A nanobody against a bacterial HMA domain

The surface that the starting nanobody covered was largely helical. It offered exposed leucines for nonpolar side chains to rest against, an asparagine able to form hydrogen bonds, and an acidic patch where a helix ran into a loop. It belonged to the HMA domain-containing protein from bacteria that served as the target.

Target sequence: MKYKVNLSGLHCKGCRNLIKLSLEEADFANVQVNPEKKTAMFETDNKPEEIKKILDKVFKDLKGYGYSNIVNDE

Starting nanobody: QVQLVESGGGLVQPGGSLRLSCAASRSLSDYYRMGWYRQAPGKERESVASHGFLGRTRYADSVKGRFTISRDNAKNTVYLQMNSLKPEDTAVYYCTTSDFVDLETSWGQGTQVTVSS

The predicted pose of the binder on its target:
């Protein structure tokens, strides 16, 4: 299942890499971060409720960054 | 550039323990991965353990269950607890960090670990 989220807080060098690497560490697959559109796309077998739990934990550790609007991007 | 200083190496008998430390000159929050590599005489350098930004740890099969990587963010220090040491663990151990801006890896000077009767 392919998903997309909106991102906030992207105003530094390496923000793309940090977000991408952090999502990969959380076991999301095929992670792509678009800094111009402020979006991340990824693949997971988790359900939306579980995806929210995982993203809440990841972004709690990413001070100054945020996410919103989890959508299935099939 | 980050400076990495390893310490805690030495001579130990088989079955013994050592704790390696790696002090970083910058905050550990600047790195997406920190780790330990080792190189025995005449062998290729190999990864031993790594610690990701979110706390996931990974180990070489040869050390799994015996070695534990950890970090102390307040001290900017990464540790490798080595238990049940074997002669095969004899090597120079290198601390590494990988930052997320340019994805480059920095290396310490290494600390010698010798496991011998």
């Amino acid at each position: 299942m392919k998903y997309k989220v909106n991102l906030s807080g992207l105003h530094c060098k390496g923000c793309r890499n940090l977000i991408k690497l952090s999502l990969e560490e959380a076991d999301f697959a095929n992670v792509q971060v678009n800094p111009e559109k402020k979006t991340a796309m990824f693949e997971t077998d988790n359900k939306p409720e579980e995806i929210k739990k995982i993203l809440d934990k990841v972004f709690k550790d990413l001070k100054g960054y945020g996410y919103s609007n989890i959508v299935n991007d099939e | 550039q980050v400076q990495l200083v390893e310490s805690g190496g030495g001579l130990v008998q088989p079955g013994g323990s050592l704790r390696l430390s790696c002090a970083a000159s910058r905050s550990l929050s600047d790195y997406y991965r920190m780790g330990w590599y080792r190189q025995a005489p005449g062998k290729e350098r190999e990864s031993v353990a790594s610690h990701g930004f979110l706390g996931r740890t990974r180990y070489a099969d040869s050390v799994k269950g015996r070695f534990t990587i950890s970090r102390d963010n307040a001290k900017n220090t990464v540790y490798l607890q080595m238990n049940s040491l074997k002669p095969e663990d004899t090597a120079v151990y290198y601390c590494t960090t990988s930052d997320f801006v340019d994805l480059e890896t920095s290396w310490g000077q290494g600390t010698q670990v010798t496991v011998s009767s």

Residues are numbered sequentially along each chain, with no antibody numbering scheme. Every structure here was predicted, and every verdict on binding came from a computed assessment of the interface rather than from an experiment.

All three of the binder's variable loops took part at the start. In CDR1, Tyr32 lay against the target's Leu21. In CDR2, Phe53 and Leu54 covered nonpolar surface, the backbone from Phe53 to Arg56 hydrogen-bonded to the target's Glu25, and Arg56 formed a salt bridge with the target's Asp27. In CDR3, Phe100, Val101 and Leu103 gathered around the target's Asn17. In each round, a script changed the best binder so far, called the incumbent, and the variant was compared with it.

Round 1 combined G55D and R56K in CDR2, and the pair was expected to reduce affinity. The binder's Gly55 and Arg56 had both offered backbone hydrogen bonds to the target's Glu25, with Arg56 also reaching Asp27. The variant could not be placed reliably on the target, so its contacts were unknown. Lysine preserves the positive charge, whereas an aspartate beside two acidic target residues invites repulsion. That made G55D the likelier culprit, although the round could not separate the two.

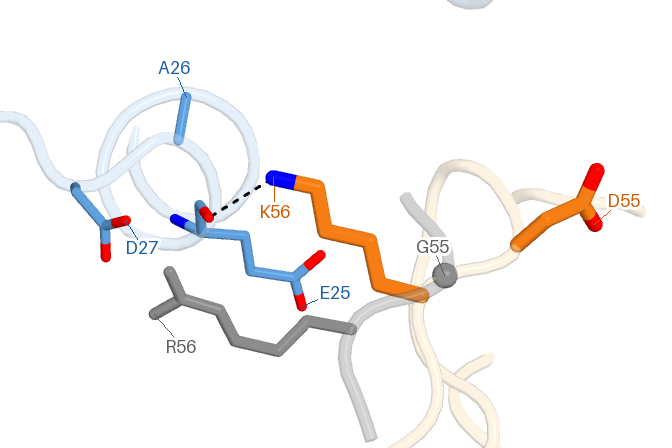
R56K and G55D near the target's Glu25, Ala26 and Asp27, with old side chains in gray, new ones in orange and target residues in blue. Throughout, dashed lines are the polar contacts of just the one model drawn; the text follows the consensus of the predictions, so the two can differ.

Round 2 tried G52I in CDR2 with L103Y in CDR3. Expected affinity fell. The binder's Gly52 had only grazed the target's Glu25, while Leu103 had rested on the target's Asn17. No dependable model of the complex emerged. Both replacements added bulk, and either could have crowded the interface, particularly a branched side chain where glycine had none.

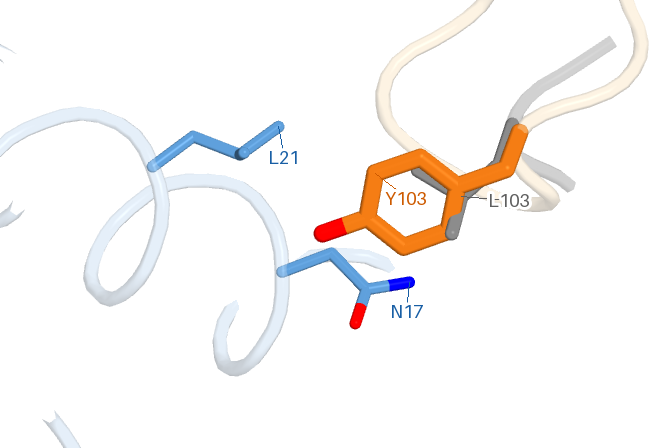
L103Y beside the target's Asn17 and Leu21.

In round 3, Y32R and L103I together were expected to weaken binding. The binder's Tyr32 had covered the target's Leu21, and Leu103 had met Asn17, but the variant's position was too uncertain to show what replaced those contacts. Arginine brings a charge to a nonpolar partner, and isoleucine branches closer to the backbone than leucine. Either difference might have mattered.

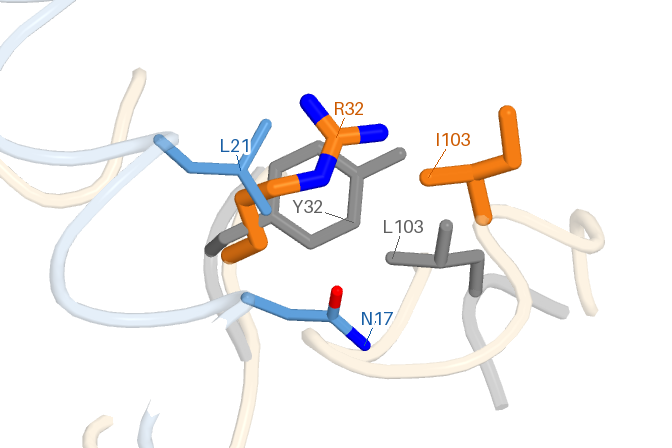
Y32R and L103I near the target's Asn17 and Leu21, with the variant laid onto the earlier design's pose.

Round 4 made Y32L alone, which was also expected to reduce affinity. Leucine is chemically a reasonable partner for the target's Leu21, yet the complex could no longer be modelled with confidence. Nonpolar character was evidently not enough at the binder's position 32. The reach or flat shape of the tyrosine ring may have helped to seat this design.

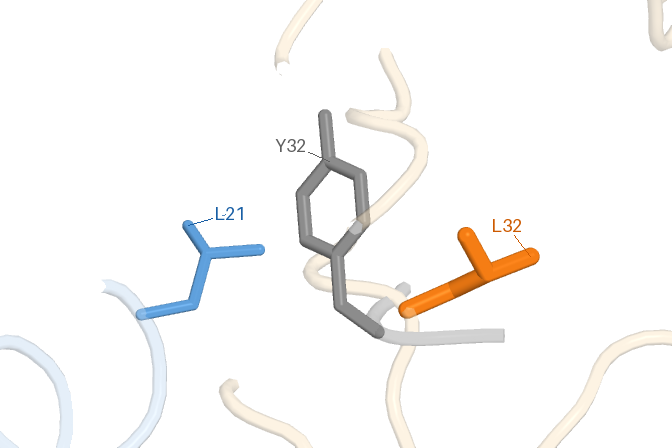
Y32L next to the target's Leu21.

Round 5 introduced F100N in CDR3, and predicted affinity dropped. The binder's Phe100 had lain across the target's Gly14 and Leu18 while hydrogen-bonding through its backbone to Asn17. With asparagine there, no clear binding arrangement was found. A small polar side chain probably could not replace the broad surface that the ring had presented to the helix.

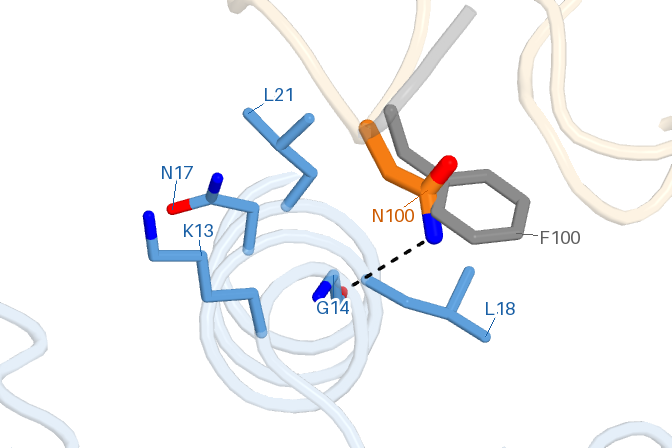
F100N among the target's Lys13, Gly14, Asn17, Leu18 and Leu21.

Round 6 tested F100Y at the same position. This change was expected to enhance affinity, and the variant became the incumbent. The binder's Tyr100 kept the contact with the target's Leu18 and the backbone hydrogen bond to Asn17, but no longer lay against Gly14. Retaining a ring plausibly preserved the fit that asparagine had lost. The contacts did not explain the improvement over phenylalanine, since the added hydroxyl had no evident partner in this model.

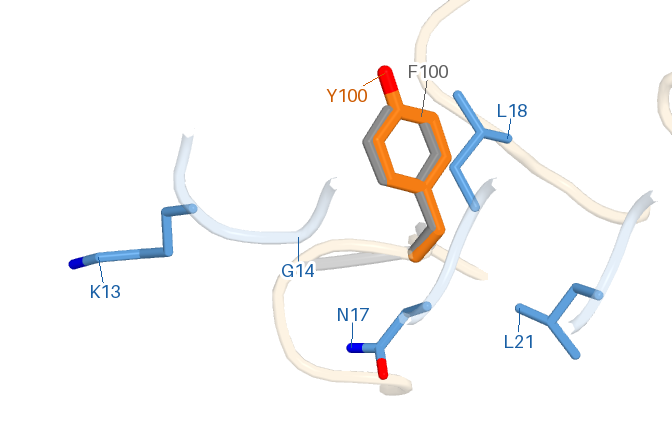
F100Y among the target's Lys13, Gly14, Asn17, Leu18 and Leu21.

Round 7 paired R56K in CDR2 with S98L in CDR3. A large gain in affinity was expected, and both changes joined Tyr100 in the incumbent. The binder's Lys56 retained arginine's salt bridge to the target's Asp27, along with its backbone hydrogen bond and close contact with Glu25, although a hydrogen bond to the Glu25 backbone disappeared. Ser98 had made no consistent contact, and Leu98 only brushed the target's Leu21.

The larger differences lay elsewhere. The binder's Tyr31 settled against the target's Leu18. Tyr100 gained contact with Leu21 and exchanged its hydrogen bond to Asn17 for one between its own backbone and that of Leu18. Meanwhile, the binder's Tyr32 left Leu21, and Val101 left the target's Lys13. The nanobody appeared to have shifted into a better seat, though neither change could be credited alone.

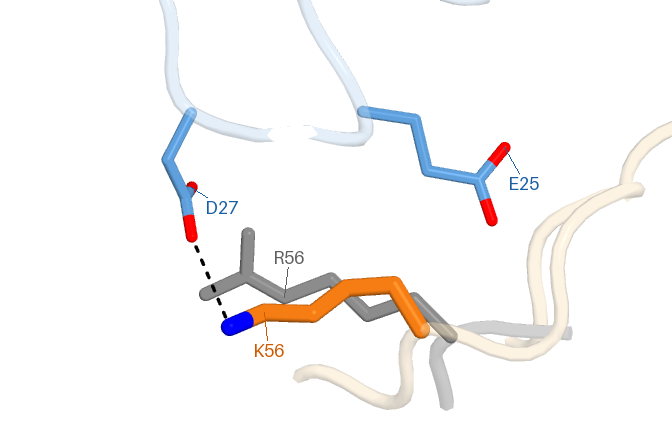
R56K beside the target's Glu25 and Asp27.

Round 8 applied the reversions K56R and Y100F, which were expected to reduce affinity sharply. In the incumbent, the binder's Tyr100 hydrogen-bonded to the target's Glu25. Phe100 still touched Leu18, Leu21 and Glu25, but lacked that bond and the backbone bond to Leu18. Arg56 kept only the salt bridge to Asp27. The binder's Phe53 and Leu54 also lost their backbone bonds to Glu25, and Phe53 came away from the target's Asp61. A new salt bridge from the binder's Arg33 to Glu25 did not make up the difference. The hydrogen-bond network around Glu25 thus seemed more valuable than an extra charge pair.

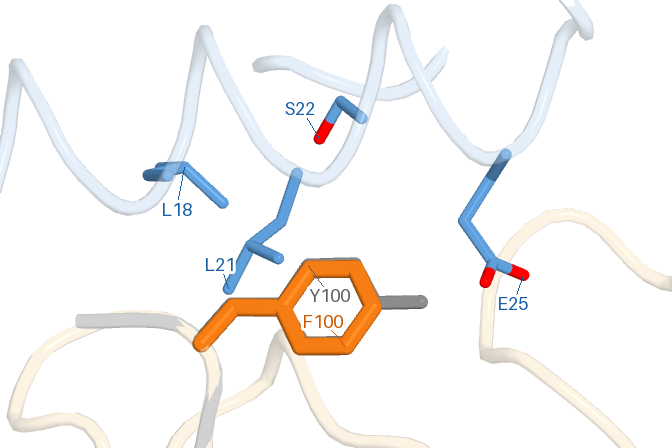
Y100F near the target's Leu18, Leu21, Ser22 and Glu25.

With F53I and K56R in round 9, expected affinity was again much lower. The binder's Phe53 had rested on the target's Asp61 and Leu62, whereas Ile53 held only the backbone hydrogen bond to Glu25. Arg56 stayed against Glu25 and paired with Asp27, but lost its own backbone bond to Glu25, as did the binder's Gly55. The backbone bond between the binder's Tyr100 and the target's Leu18 went too. Both variants that restored arginine had frayed the network around Glu25, hinting that lysine fitted this arrangement better.

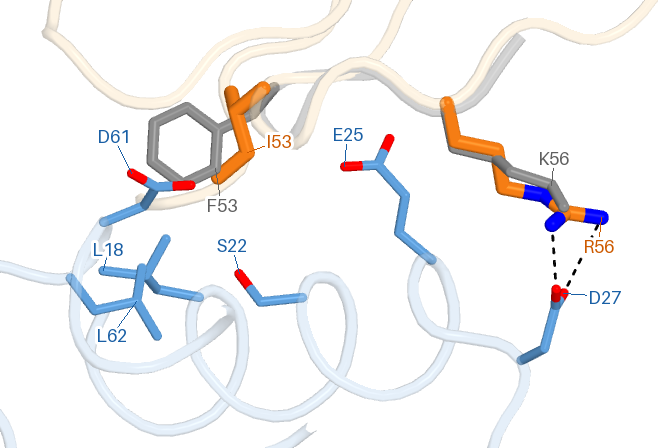
F53I and K56R with the target's Leu18, Ser22, Glu25, Asp27, Asp61 and Leu62.

Round 10 brought Y31D in CDR1 and R58Q in CDR2, with a steep loss of affinity expected. In the incumbent, the binder's Tyr31 lay against the target's Leu18 and Leu62, and Arg58 formed a salt bridge with Asp27. The variant yielded no trustworthy complex. Aspartate is a poor partner for leucines, and neutral glutamine cannot form a salt bridge, so either change could have contributed.

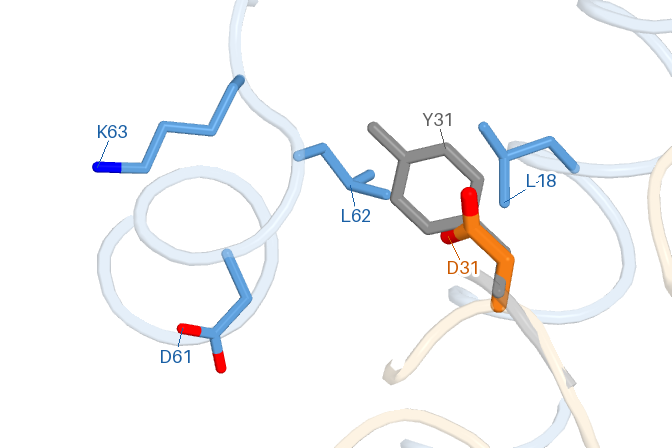
Y31D near the target's Leu18, Asp61, Leu62 and Lys63, with the variant superimposed on the earlier design's pose.

G52R and R58Y followed in round 11 and were expected to reduce affinity greatly. The binder's Gly52 had sat just within reach of the target's Glu25, and Arg58 had paired with Asp27. Where the variant would sit was unresolved. Arginine at position 52 might seem attractive beside a glutamate, but there may have been no room for it, and tyrosine at position 58 gave up an established charge pair.

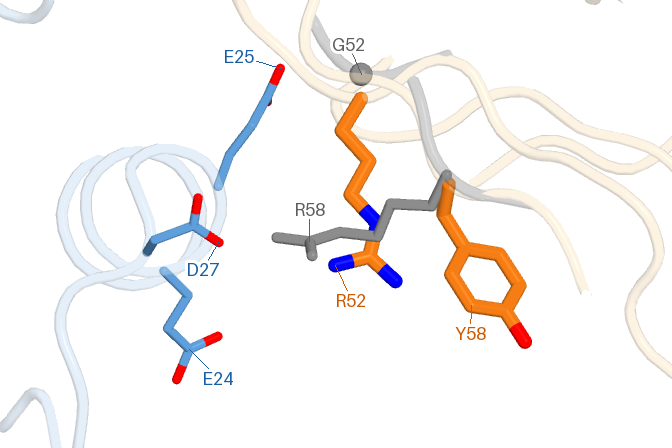
R58Y and G52R near the target's Glu24, Glu25 and Asp27, with the variant overlaid on the earlier design's pose.

Round 12 changed CDR3 with Y100I and L103P. The expected reduction in affinity was large. The binder's Tyr100 had spanned the target's Leu18, Leu21 and Glu25, and Leu103 had touched Asn17, but no convincing placement was found for the variant. Isoleucine has neither the ring nor the hydroxyl, and proline restricts the backbone, so lost contacts, a distorted loop or both could have been responsible.

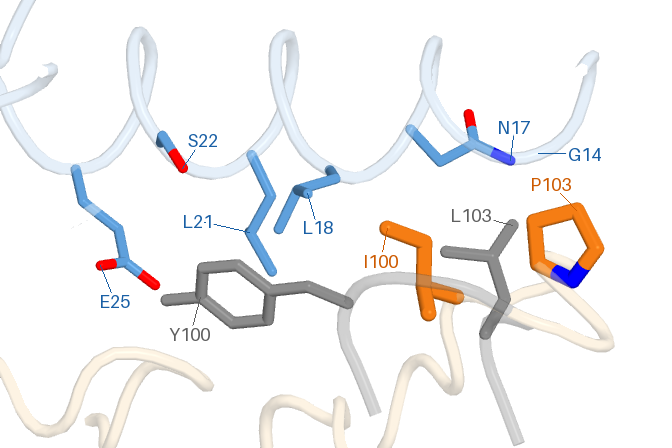
Y100I and L103P with the target's Gly14, Asn17, Leu18, Leu21, Ser22 and Glu25.

For round 13, the changes were F53D and L54M, and much weaker binding was expected. The binder's Phe53 had met the target's Asp61 and Leu62, while Leu54 had nestled among Ser22, Glu25, Val58 and Asp61. The variant's contacts could not be established. Aspartate would put a negative charge near Asp61 and Glu25, which seemed harsher than exchanging leucine for methionine, but the two effects were not separated.

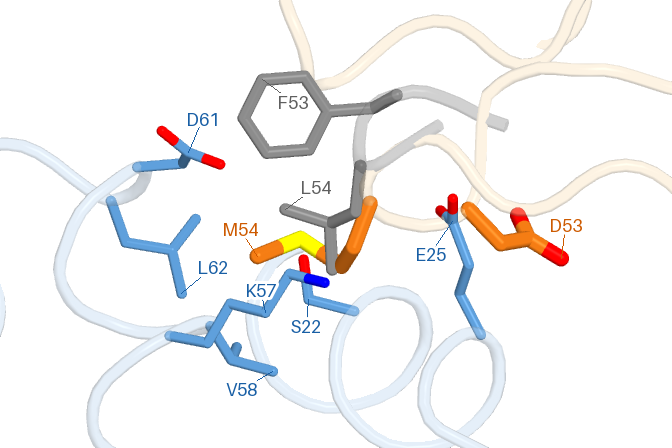
L54M and F53D near the target's Ser22, Glu25, Lys57, Val58, Asp61 and Leu62, with the variant laid onto the earlier design's pose.

Round 14 tested F53I by itself. It was expected to reduce affinity, though less severely than it had alongside K56R. The binder's Ile53 again kept the backbone bond to the target's Glu25 and lost contact with Asp61 and Leu62, suggesting that the ring provided reach that isoleucine lacked. Because this variant differed from that of round 9 only at position 56, the comparison also favored lysine over arginine there.

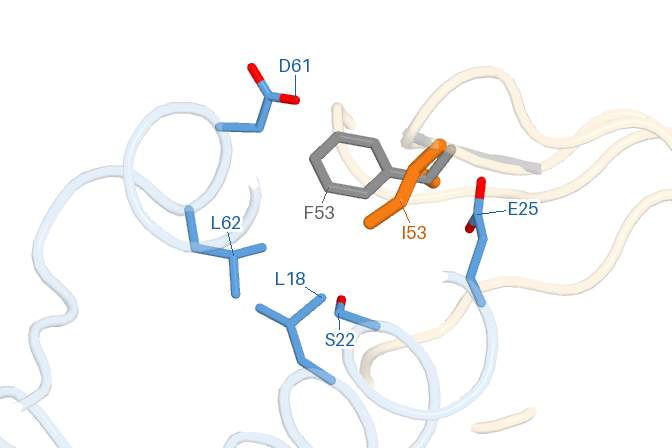
F53I among the target's Leu18, Ser22, Glu25, Asp61 and Leu62.

In round 15, Y31Q with G55D was expected to lower affinity substantially. The binder's Tyr31 had covered the target's Leu18 and Leu62, and Gly55 had bonded through its backbone to Glu25. The prediction did not settle on a credible complex. Glutamine removed an aromatic surface, while aspartate again brought negative charge to the acidic patch and may have strained a turn suited to glycine. The share of each remained unknown.

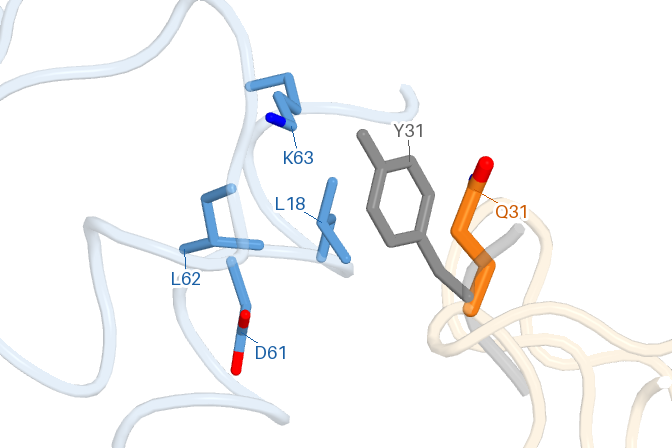
Y31Q near the target's Leu18, Asp61, Leu62 and Lys63, with the variant superimposed on the earlier design's pose.

Round 16 combined D30G in CDR1 with D99N in CDR3. The pair was expected to enhance affinity and was carried into the incumbent. Neither binder position touched the target consistently before or after, so direct contacts offered no explanation. Removing two negative charges may have eased the approach to an acidic surface, or the loops may have adopted their bound shapes more readily.

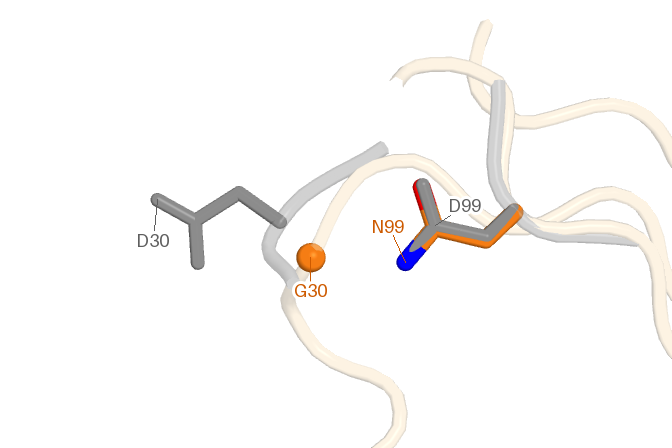
D30G and D99N, with no target residue close enough to be drawn.

That variant was the best design overall. It carried D30G, R56K, S98L, D99N and F100Y, had a confidently modelled interface, and was expected to bind far more strongly than the starting nanobody.

Final nanobody: QVQLVESGGGLVQPGGSLRLSCAASRSLSGYYRMGWYRQAPGKERESVASHGFLGKTRYADSVKGRFTISRDNAKNTVYLQMNSLKPEDTAVYYCTTLNYVDLETSWGQGTQVTVSS

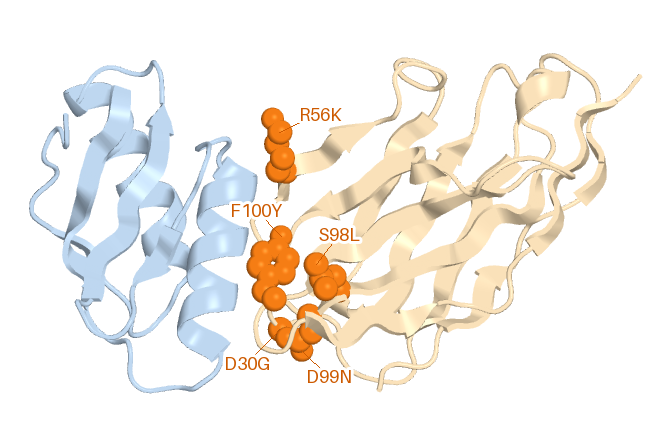
The whole final complex, with the target in pale blue, the binder in pale orange and side chains that differ from the start as orange spheres.

The predictions favored a binder whose CDR2 backbone, from position 53 to 56, hydrogen-bonded to the target's Glu25. Around that anchor, they favored phenylalanine at binder position 53 against the target's Asp61 and Leu62, and lysine at 56 paired with Asp27. The best design also kept Leu54 against the target's Ser22 and Val58, and Arg58 bonded to Asp27 and the backbone of Glu24 and Glu25. Along the helix, the preferred residue at binder position 100 was tyrosine, with its ring on the target's Leu18 and Leu21 and a hydrogen bond to Glu25. The binder's Tyr31 and Val101 added cover for Leu18, while Val101 and Leu103 met Asn17.

The predictions argued against giving up the binder's rings at positions 32, 53 and 100, although position 32 was tested only while it still touched the target. On weaker evidence from paired changes, they also discouraged replacing Tyr31, Arg58 or Leu103, adding bulk at Gly52, and placing aspartate at 53 or 55. Overall, they favored aromatic cover for the target's leucines, positive side chains beside its Asp27, and an undisturbed backbone around its Glu25.